# Nanobody variants against a molybdate transport regulator

The target was a molybdate transport system regulatory protein from Pseudomonadota, or possibly one domain of it. The site was a largely helical surface of aromatic, aliphatic and charged side chains, bordered by strands and loops.

Target sequence: MPDHPRLTPRLRLKLDQDIALGPGKAQLLEAIADSHSISAAAKHLGMSYRRAWLLVDTMNQCFRNPLVQTATGGRQGGGAELSELGHHVLGLYRRYEQRLLNCPELGELEQLIQPGSSDTLHKTQTE

Starting nanobody: EVQLVESGGGVVQPGGSLRLSCAASGFSISNYAMYWYRQAAGIERELIASIAYAGMTEYVDSVKGRFTISRDNSENTMYLQMNSLRAEDTGLYYCAAERLRGDVTEEYWGQGTLVTVSS

Here is the predicted structure of the unmutated complex.
Amino acid sequence: MPDHPRLTPRLRLKLDQDIALGPGKAQLLEAIADSHSISAAAKHLGMSYRRAWLLVDTMNQCFRNPLVQTATGGRQGGGAELSELGHHVLGLYRRYEQRLLNCPELGELEQLIQPGSSDTLHKTQTE
Amino acid sequence: EVQLVESGGGVVQPGGSLRLSCAASGFSISNYAMYWYRQAAGIERELIASIAYAGMTEYVDSVKGRFTISRDNSENTMYLQMNSLRAEDTGLYYCAAERLRGDVTEEYWGQGTLVTVSS
């Protein structure tokens, strides 16, 4: 019997043609909250600074007010923080994601996937 | 036709000022992140200033306090105010616009405007 789930839901919230939030963007928000720097968050997540900055800009376009803002005293070009809305949105996203992970249908789907060996699997297919 | 056109470059003495413009046509800059890059002879293009669609700005250390990036969405134009210019600021200045639509990056570049800082 498997020691951990093999099916992983990935919650992406689309606003029209844009992705307002997803696992990567949520990780970026958390990294910014932890480090108070877009640059440090990008480095932690293994992405370029320009990419992280564009992801932040995209999220800030999707919501009524910015989720990421310049931190007080952020004169070193990387002073950033989540706004009050940013914290609230991230919290809602993570709670929603937790409901998907606890969904009984996921457990039923797990029973229906092919019996594999973790030693012989090379990688899962990307969608 | 989509274009970004830089203007305002020229020759200026050290300590002087210039204001560069980046005018967009064929699209609206209002949903784009905008950037200024600088390229000195024999060196790769360097990002020097960024402005988010909502106004958040970032600068490389060598220009902080001397350069100011701004945008006027109603004029569909981005600007770079350059003060206290130094010889090492000499180079070709490019503007760029970028936005993420779903998983696709839309990116446009200008042709560049030359800034020469010399006595």

Every structure and binding outcome described here came from computational prediction, not from measurement. Residues are numbered sequentially along each chain, without an antibody numbering scheme. All mutations were in the nanobody, and each mutant was compared with the parent sequence, meaning the best design up to that point.

## CDR2 and CDR3 across the helical face

The first mutant, A to G at position 52 with A to N at position 54, was favored by the calculation. In CDR2, A52 had rested against the target's W53, whereas glycine only grazed W53 and D57. Position 54 traded a faint contact with target D57 for equally faint ones with N60 and P66, and the nanobody's N31 gained a hydrogen bond to target Q61. Glycine may have let the loop settle differently, but neither mutation was tested alone. Both were carried forward.

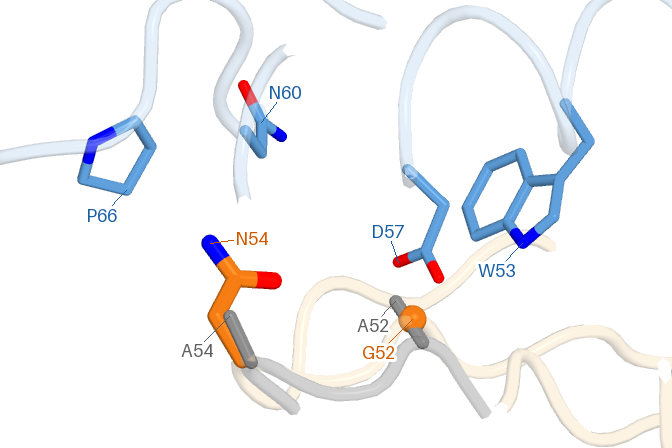
A to G at position 52 and A to N at position 54 near target W53, D57, N60 and P66, with old side chains in gray, new ones in orange and target residues in blue. Here and below, any dashes link polar atoms that lie close in one sampled model; the discussion ignores those that don't recur across predictions.

Combining L to Y at position 100 with G to R at position 102 scored far below the parent sequence. In CDR3, tyrosine lay against target L54 as leucine had. R102 replaced glycine's backbone-to-backbone hydrogen bond to target Q17 with a side-chain bond, and its backbone bonded to D18. Elsewhere, the nanobody's N31 lost its new bond to Q61. The larger residues may have shifted the loop, although the contacts did not reveal which was responsible.

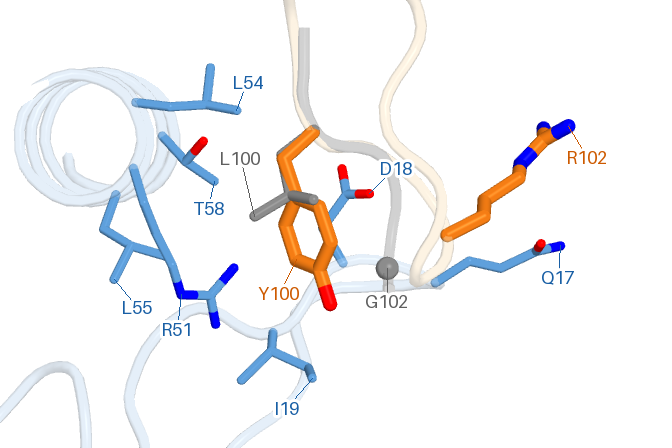
L to Y at position 100 and G to R at position 102, with target residues including Q17, D18 and L54.

Y to R at position 53, together with E to T at position 106, was predicted to improve binding. Y53 had leaned on target D57, N60 and Q61. Arginine gave up N60 but kept the backbone hydrogen bond to D57 and added a salt bridge to that aspartate. The charge pairing plausibly helped offset the loss of the bonds between nanobody N31 and target Q61. Position 106 in CDR3 had no steady target contact in either form, though an indirect contribution remained possible. Both mutations entered the parent sequence.

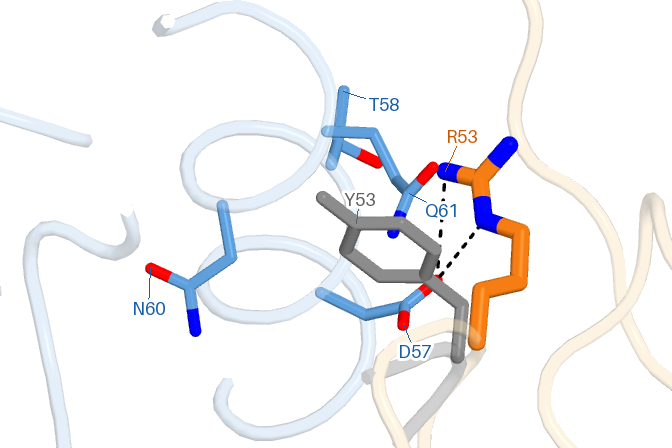
Y to R at position 53, beside target D57, T58, N60 and Q61.

## Around target W53 and D57

The calculation strongly disfavored E to F at position 58 paired with T to M at position 105. E58 in CDR2 had contacted target I38, Y49 and W53 and hydrogen-bonded to Y49. Phenylalanine retained the aromatic neighbors but lost I38 and the hydrogen bond. In CDR3, M105 pressed against target L54, which threonine had only brushed. A rigid ring may have fitted poorly at 58, but the methionine could have shared the blame.

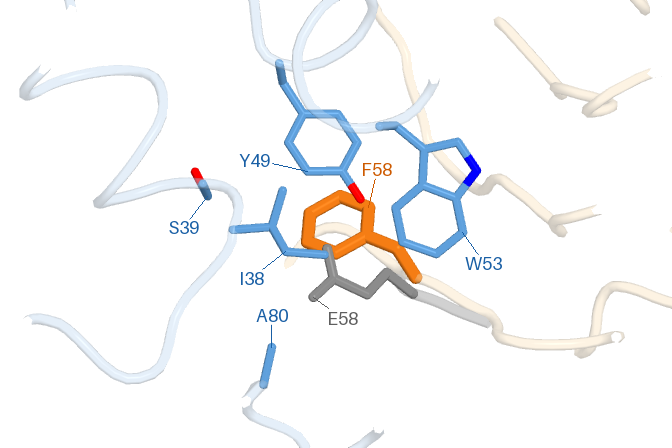
E to F at position 58, among target I38, S39, Y49, W53 and A80.

A mutant carrying M to L at position 56 and G to L at position 102 was inferior by the score. M56 in CDR2 had stretched across target W53, V68 and Q69, and the branched leucine no longer reached V68. L102 preserved the backbone bond with target Q17 and added contacts with K14, Q17 and I19. That extra surface did not rescue the pair, perhaps because methionine's reach mattered more.

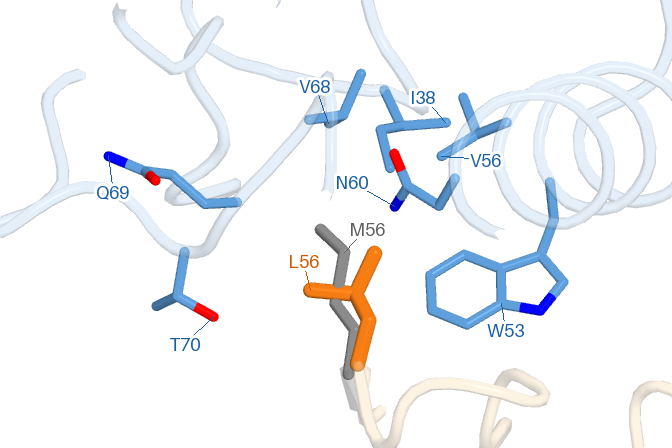
M to L at position 56, with target residues including W53, V68 and Q69.

On its own, R to S at position 53 scored level with the parent sequence. The salt bridge disappeared, but serine hydrogen-bonded to target D57 and Q61 and kept the backbone bond to D57. The nanobody's N31 also recovered its backbone bond to Q61, and A33 its contact with D57. A small polar residue could apparently compensate for the missing charge. The parent sequence retained arginine.

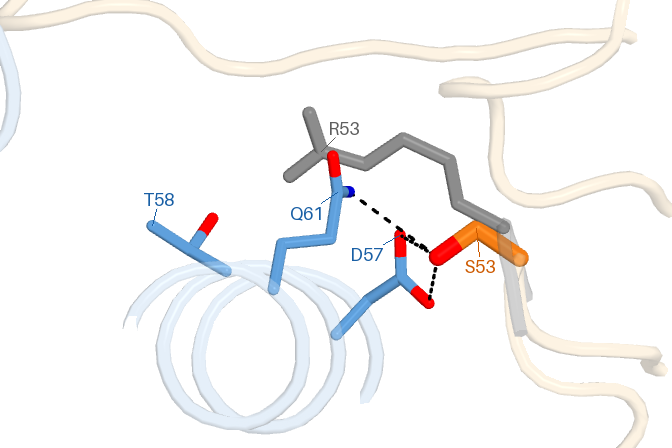
R to S at position 53, next to target D57, T58 and Q61.

## CDR3 against target R50 and L54

E to D at position 107 was expected to reduce affinity. Glutamate had formed a salt bridge with target R50, while aspartate made only marginal contact, and the nanobody's R101 also lost its contact with target Q17. Since the charge was unchanged, the likely cause was reach: aspartate is shorter by one methylene group.

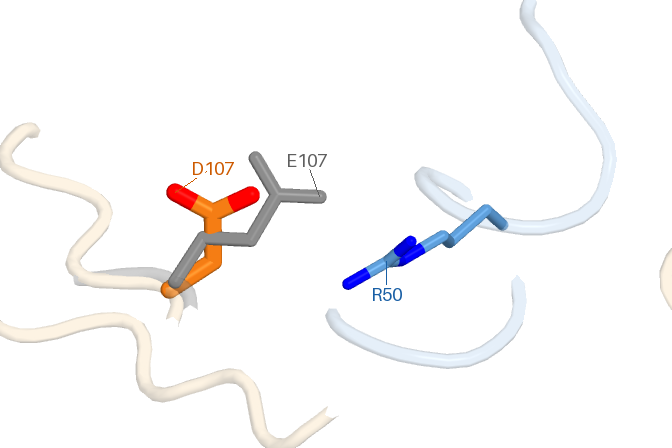
E to D at position 107, opposite target R50.

L to H at position 100 was predicted to impair binding severely. Histidine still lay against target L54, but the salt bridge between nanobody D103 and target R12 was lost. A polar ring is a poorer partner for leucine than another aliphatic chain, and it may also have disturbed the rest of CDR3. This single mutation showed that position 100 was sensitive in its own right.

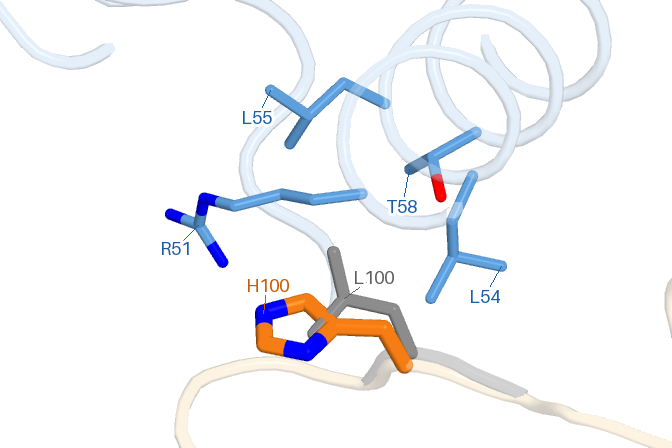
L to H at position 100, with target R51, L54, L55 and T58.

## CDR2 from target Y49 to Q61

S to M at position 50 plus N to W at position 54 scored below the parent sequence. Both larger residues touched more of the target: M50 added Y49 to serine's contact with W53, and W54 settled against D57, N60, Q61 and P66, which asparagine had only skimmed. Meanwhile, nanobody L47 lost target Y49, and M56 lost V68 and Q69. The added bulk seemed to gain local contacts by displacing its neighbors.

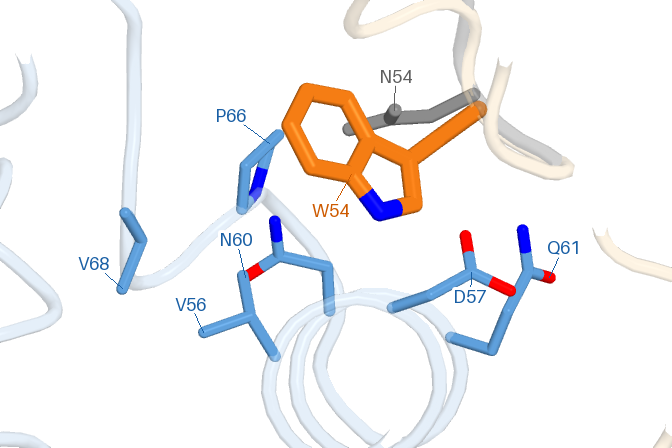
N to W at position 54, with target residues including D57, N60, Q61 and P66.

The single mutation S to E at position 50 was heavily disfavored. Glutamate stayed against target W53 and formed a hydrogen bond to Y49, but the nanobody's E58 lost both its bond and its packing with that tyrosine. Crowding a second carboxylate near E58 and the aromatic rings probably cost more than the new bond returned.

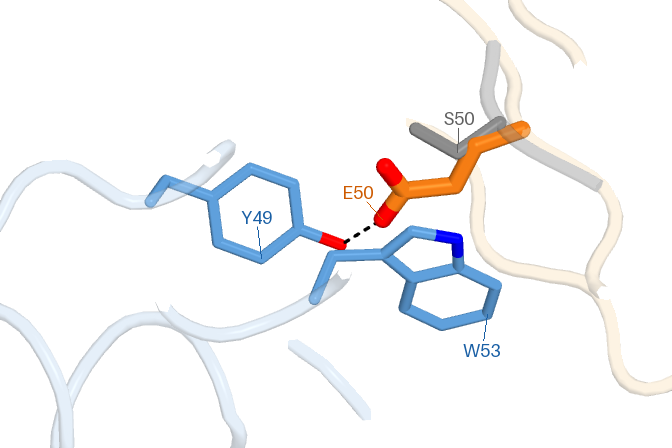
S to E at position 50, beside target Y49 and W53.

With E to W at position 58 and R to F at position 99, the mutant was far inferior by the score. Like phenylalanine earlier, W58 contacted target Y49 and W53 while losing I38 and the hydrogen bond. Position 99 in CDR3 had only a glancing contact with target L54 before and after. The result added to the suspicion that aromatic residues did not suit position 58, though neither ring was tried alone.

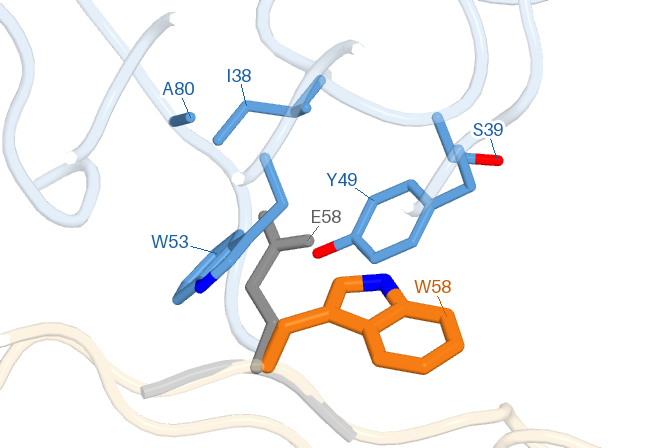
E to W at position 58, among target I38, S39, Y49, W53 and A80.

R to N at position 53 was predicted to impair binding. Asparagine kept only the backbone bond to target D57, and the distant salt bridge from nanobody D103 to target R12 also vanished. Arginine and serine had each engaged D57 and Q61 through their side chains, so polarity alone appeared insufficient without a suitable geometry.

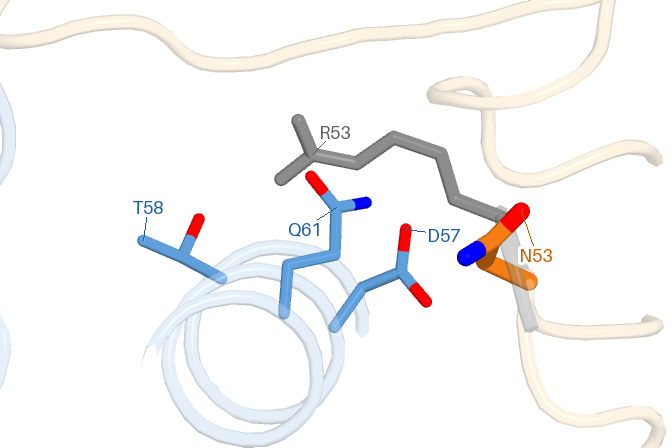
R to N at position 53, near target D57, T58 and Q61.

E to M at position 58 left the score essentially unchanged. Methionine gave up target I38 and Y49, stayed on W53 and reached G77 and A80, while nanobody M56 picked up target T70. The hydrogen bond to Y49 was therefore replaceable in this setting, perhaps because a flexible chain could find other partners. Glutamate remained in the parent sequence.

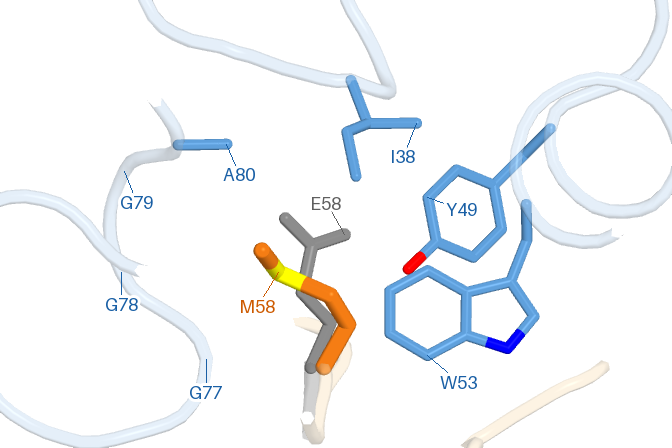
E to M at position 58, with target residues including Y49, W53, G77 and A80.

The pairing of R to H at position 53 with L to V at position 100 was disfavored by the calculation. Histidine exchanged the salt bridge to target D57 for a hydrogen bond and lay against D57, N60 and Q61. Valine still touched target L54. Because serine had managed without that salt bridge, the shorter side chain at 100 was a reasonable suspect, but the two effects could not be separated.

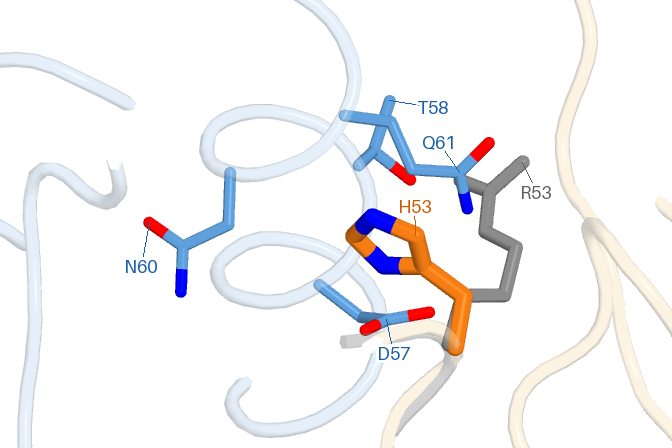
R to H at position 53, beside target D57, T58, N60 and Q61.

## The rim of the site and its aromatic center

T to A at position 57 scored above the parent sequence. Both residues at this CDR2 position made only light contact with target W53 and T70. The neighboring E58 stopped packing against target Y49 but kept its hydrogen bond. These contacts did not explain the gain. Alanine was carried forward.

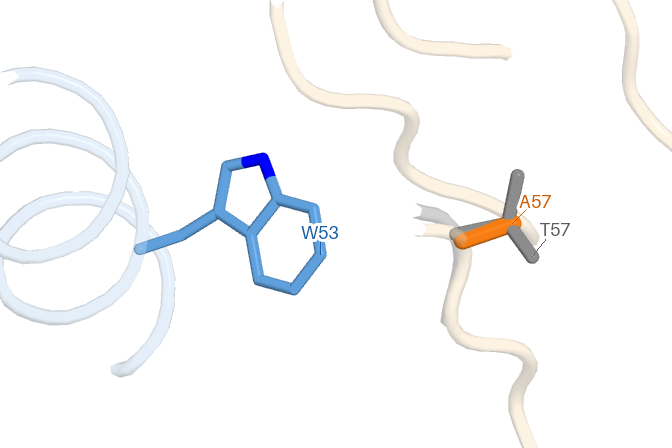
T to A at position 57, near target W53.

On this new parent sequence, E to M at position 58 with T to Q at position 106 was expected to reduce affinity. M58 lost the bond to target Y49 and contacted W53 and G78, while position 106 still had no steady partner on the target. Methionine at 58 had been neutral before, so the decline could have reflected Q106, the adjacent A57, or a combination.

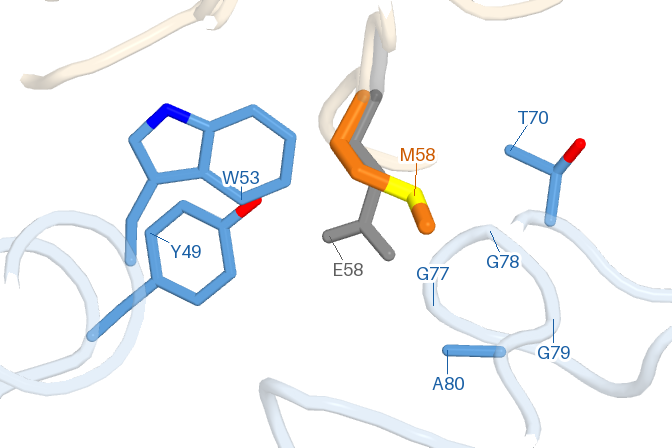
E to M at position 58, with target residues including Y49, W53, T70 and G78.

G to N at position 102 was neither favored nor disfavored. Asparagine preserved the backbone-to-backbone bond with target Q17, rested against that residue and added a hydrogen bond to K14. Framework residue K64 lost its contact with target G77. The position evidently had room for this side chain, but there was no net predicted benefit and glycine stayed.

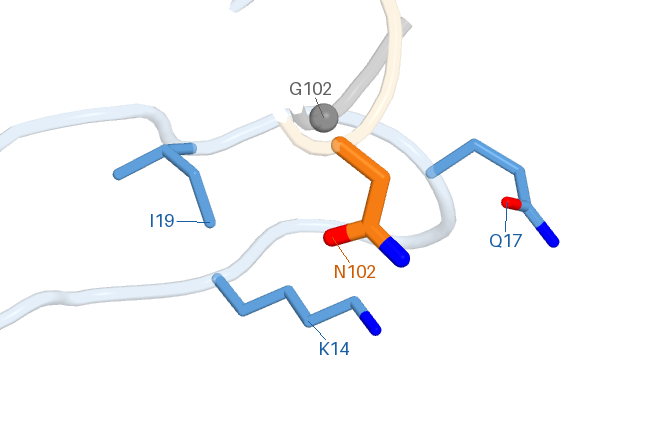
G to N at position 102, beside target K14, Q17 and I19.

Y to M at position 35 with S to G at position 50 scored about the same as the parent sequence. In CDR1, M35 kept target W53 but lost R50, while G50 gave up serine's hydrogen bond to Y49 and most of its contact with W53. Nanobody Y37 also lost its bond to target R50. New contacts from nanobody A33, L47 and N54 to target D57, R50 and P66, respectively, may have balanced these losses. Neither mutation was kept.

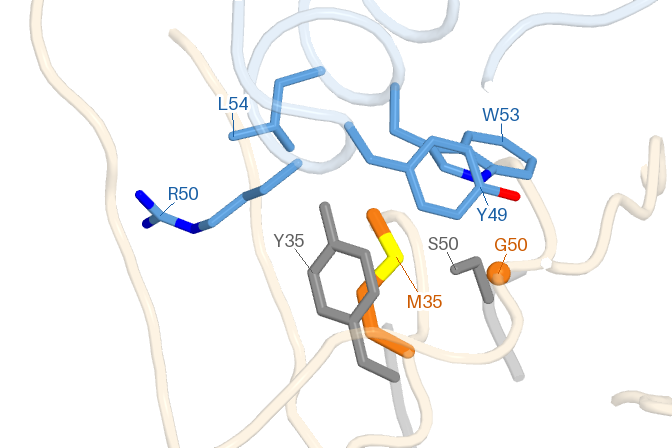
Y to M at position 35 and S to G at position 50, with target Y49, R50, W53 and L54.

## The whole interface

The best design overall carried G52, R53, N54, A57 and T106. It scored far above the starting nanobody, and its interface was predicted with confidence.

Final nanobody: EVQLVESGGGVVQPGGSLRLSCAASGFSISNYAMYWYRQAAGIERELIASIGRNGMAEYVDSVKGRFTISRDNSENTMYLQMNSLRAEDTGLYYCAAERLRGDVTTEYWGQGTLVTVSS

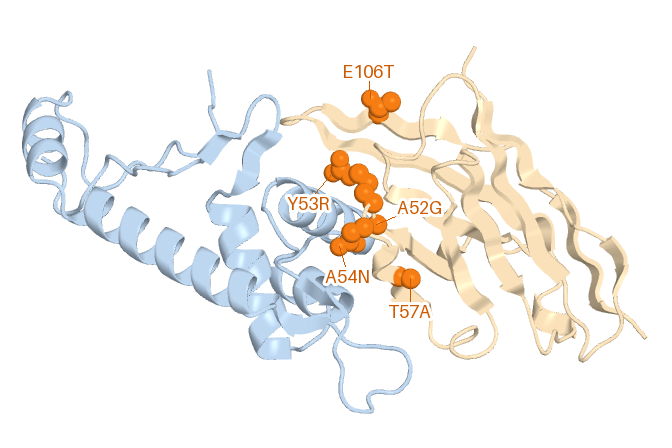
The final complex, with the target in pale blue, the nanobody in pale orange and side chains that differ from the start as orange spheres.

The predictions favored a binder that surrounded target W53 with Y35, a small residue at 50, and flexible chains at 56 and 58, with S50 and E58 hydrogen-bonding to target Y49. At binder position 53, they favored a side chain able to engage target D57 and Q61, with arginine and serine performing alike. Alanine was preferred to threonine at 57, while G52 and N54 were supported only as a pair.

In CDR3, the favored arrangement placed acidic residues opposite the target's arginines: E98 and E107 at R50, and D103 at R12. Leucine at 100 suited target L54, and either glycine or asparagine at 102 maintained the backbone bond to Q17.

By these predictions, the clearest things to avoid were a shorter acid at 107, histidine at 100, glutamate at 50 and asparagine at 53. Aromatic residues at 58, tyrosine or valine at 100, and added bulk at 50 and 54 also looked unfavorable, although that evidence came only from double mutants.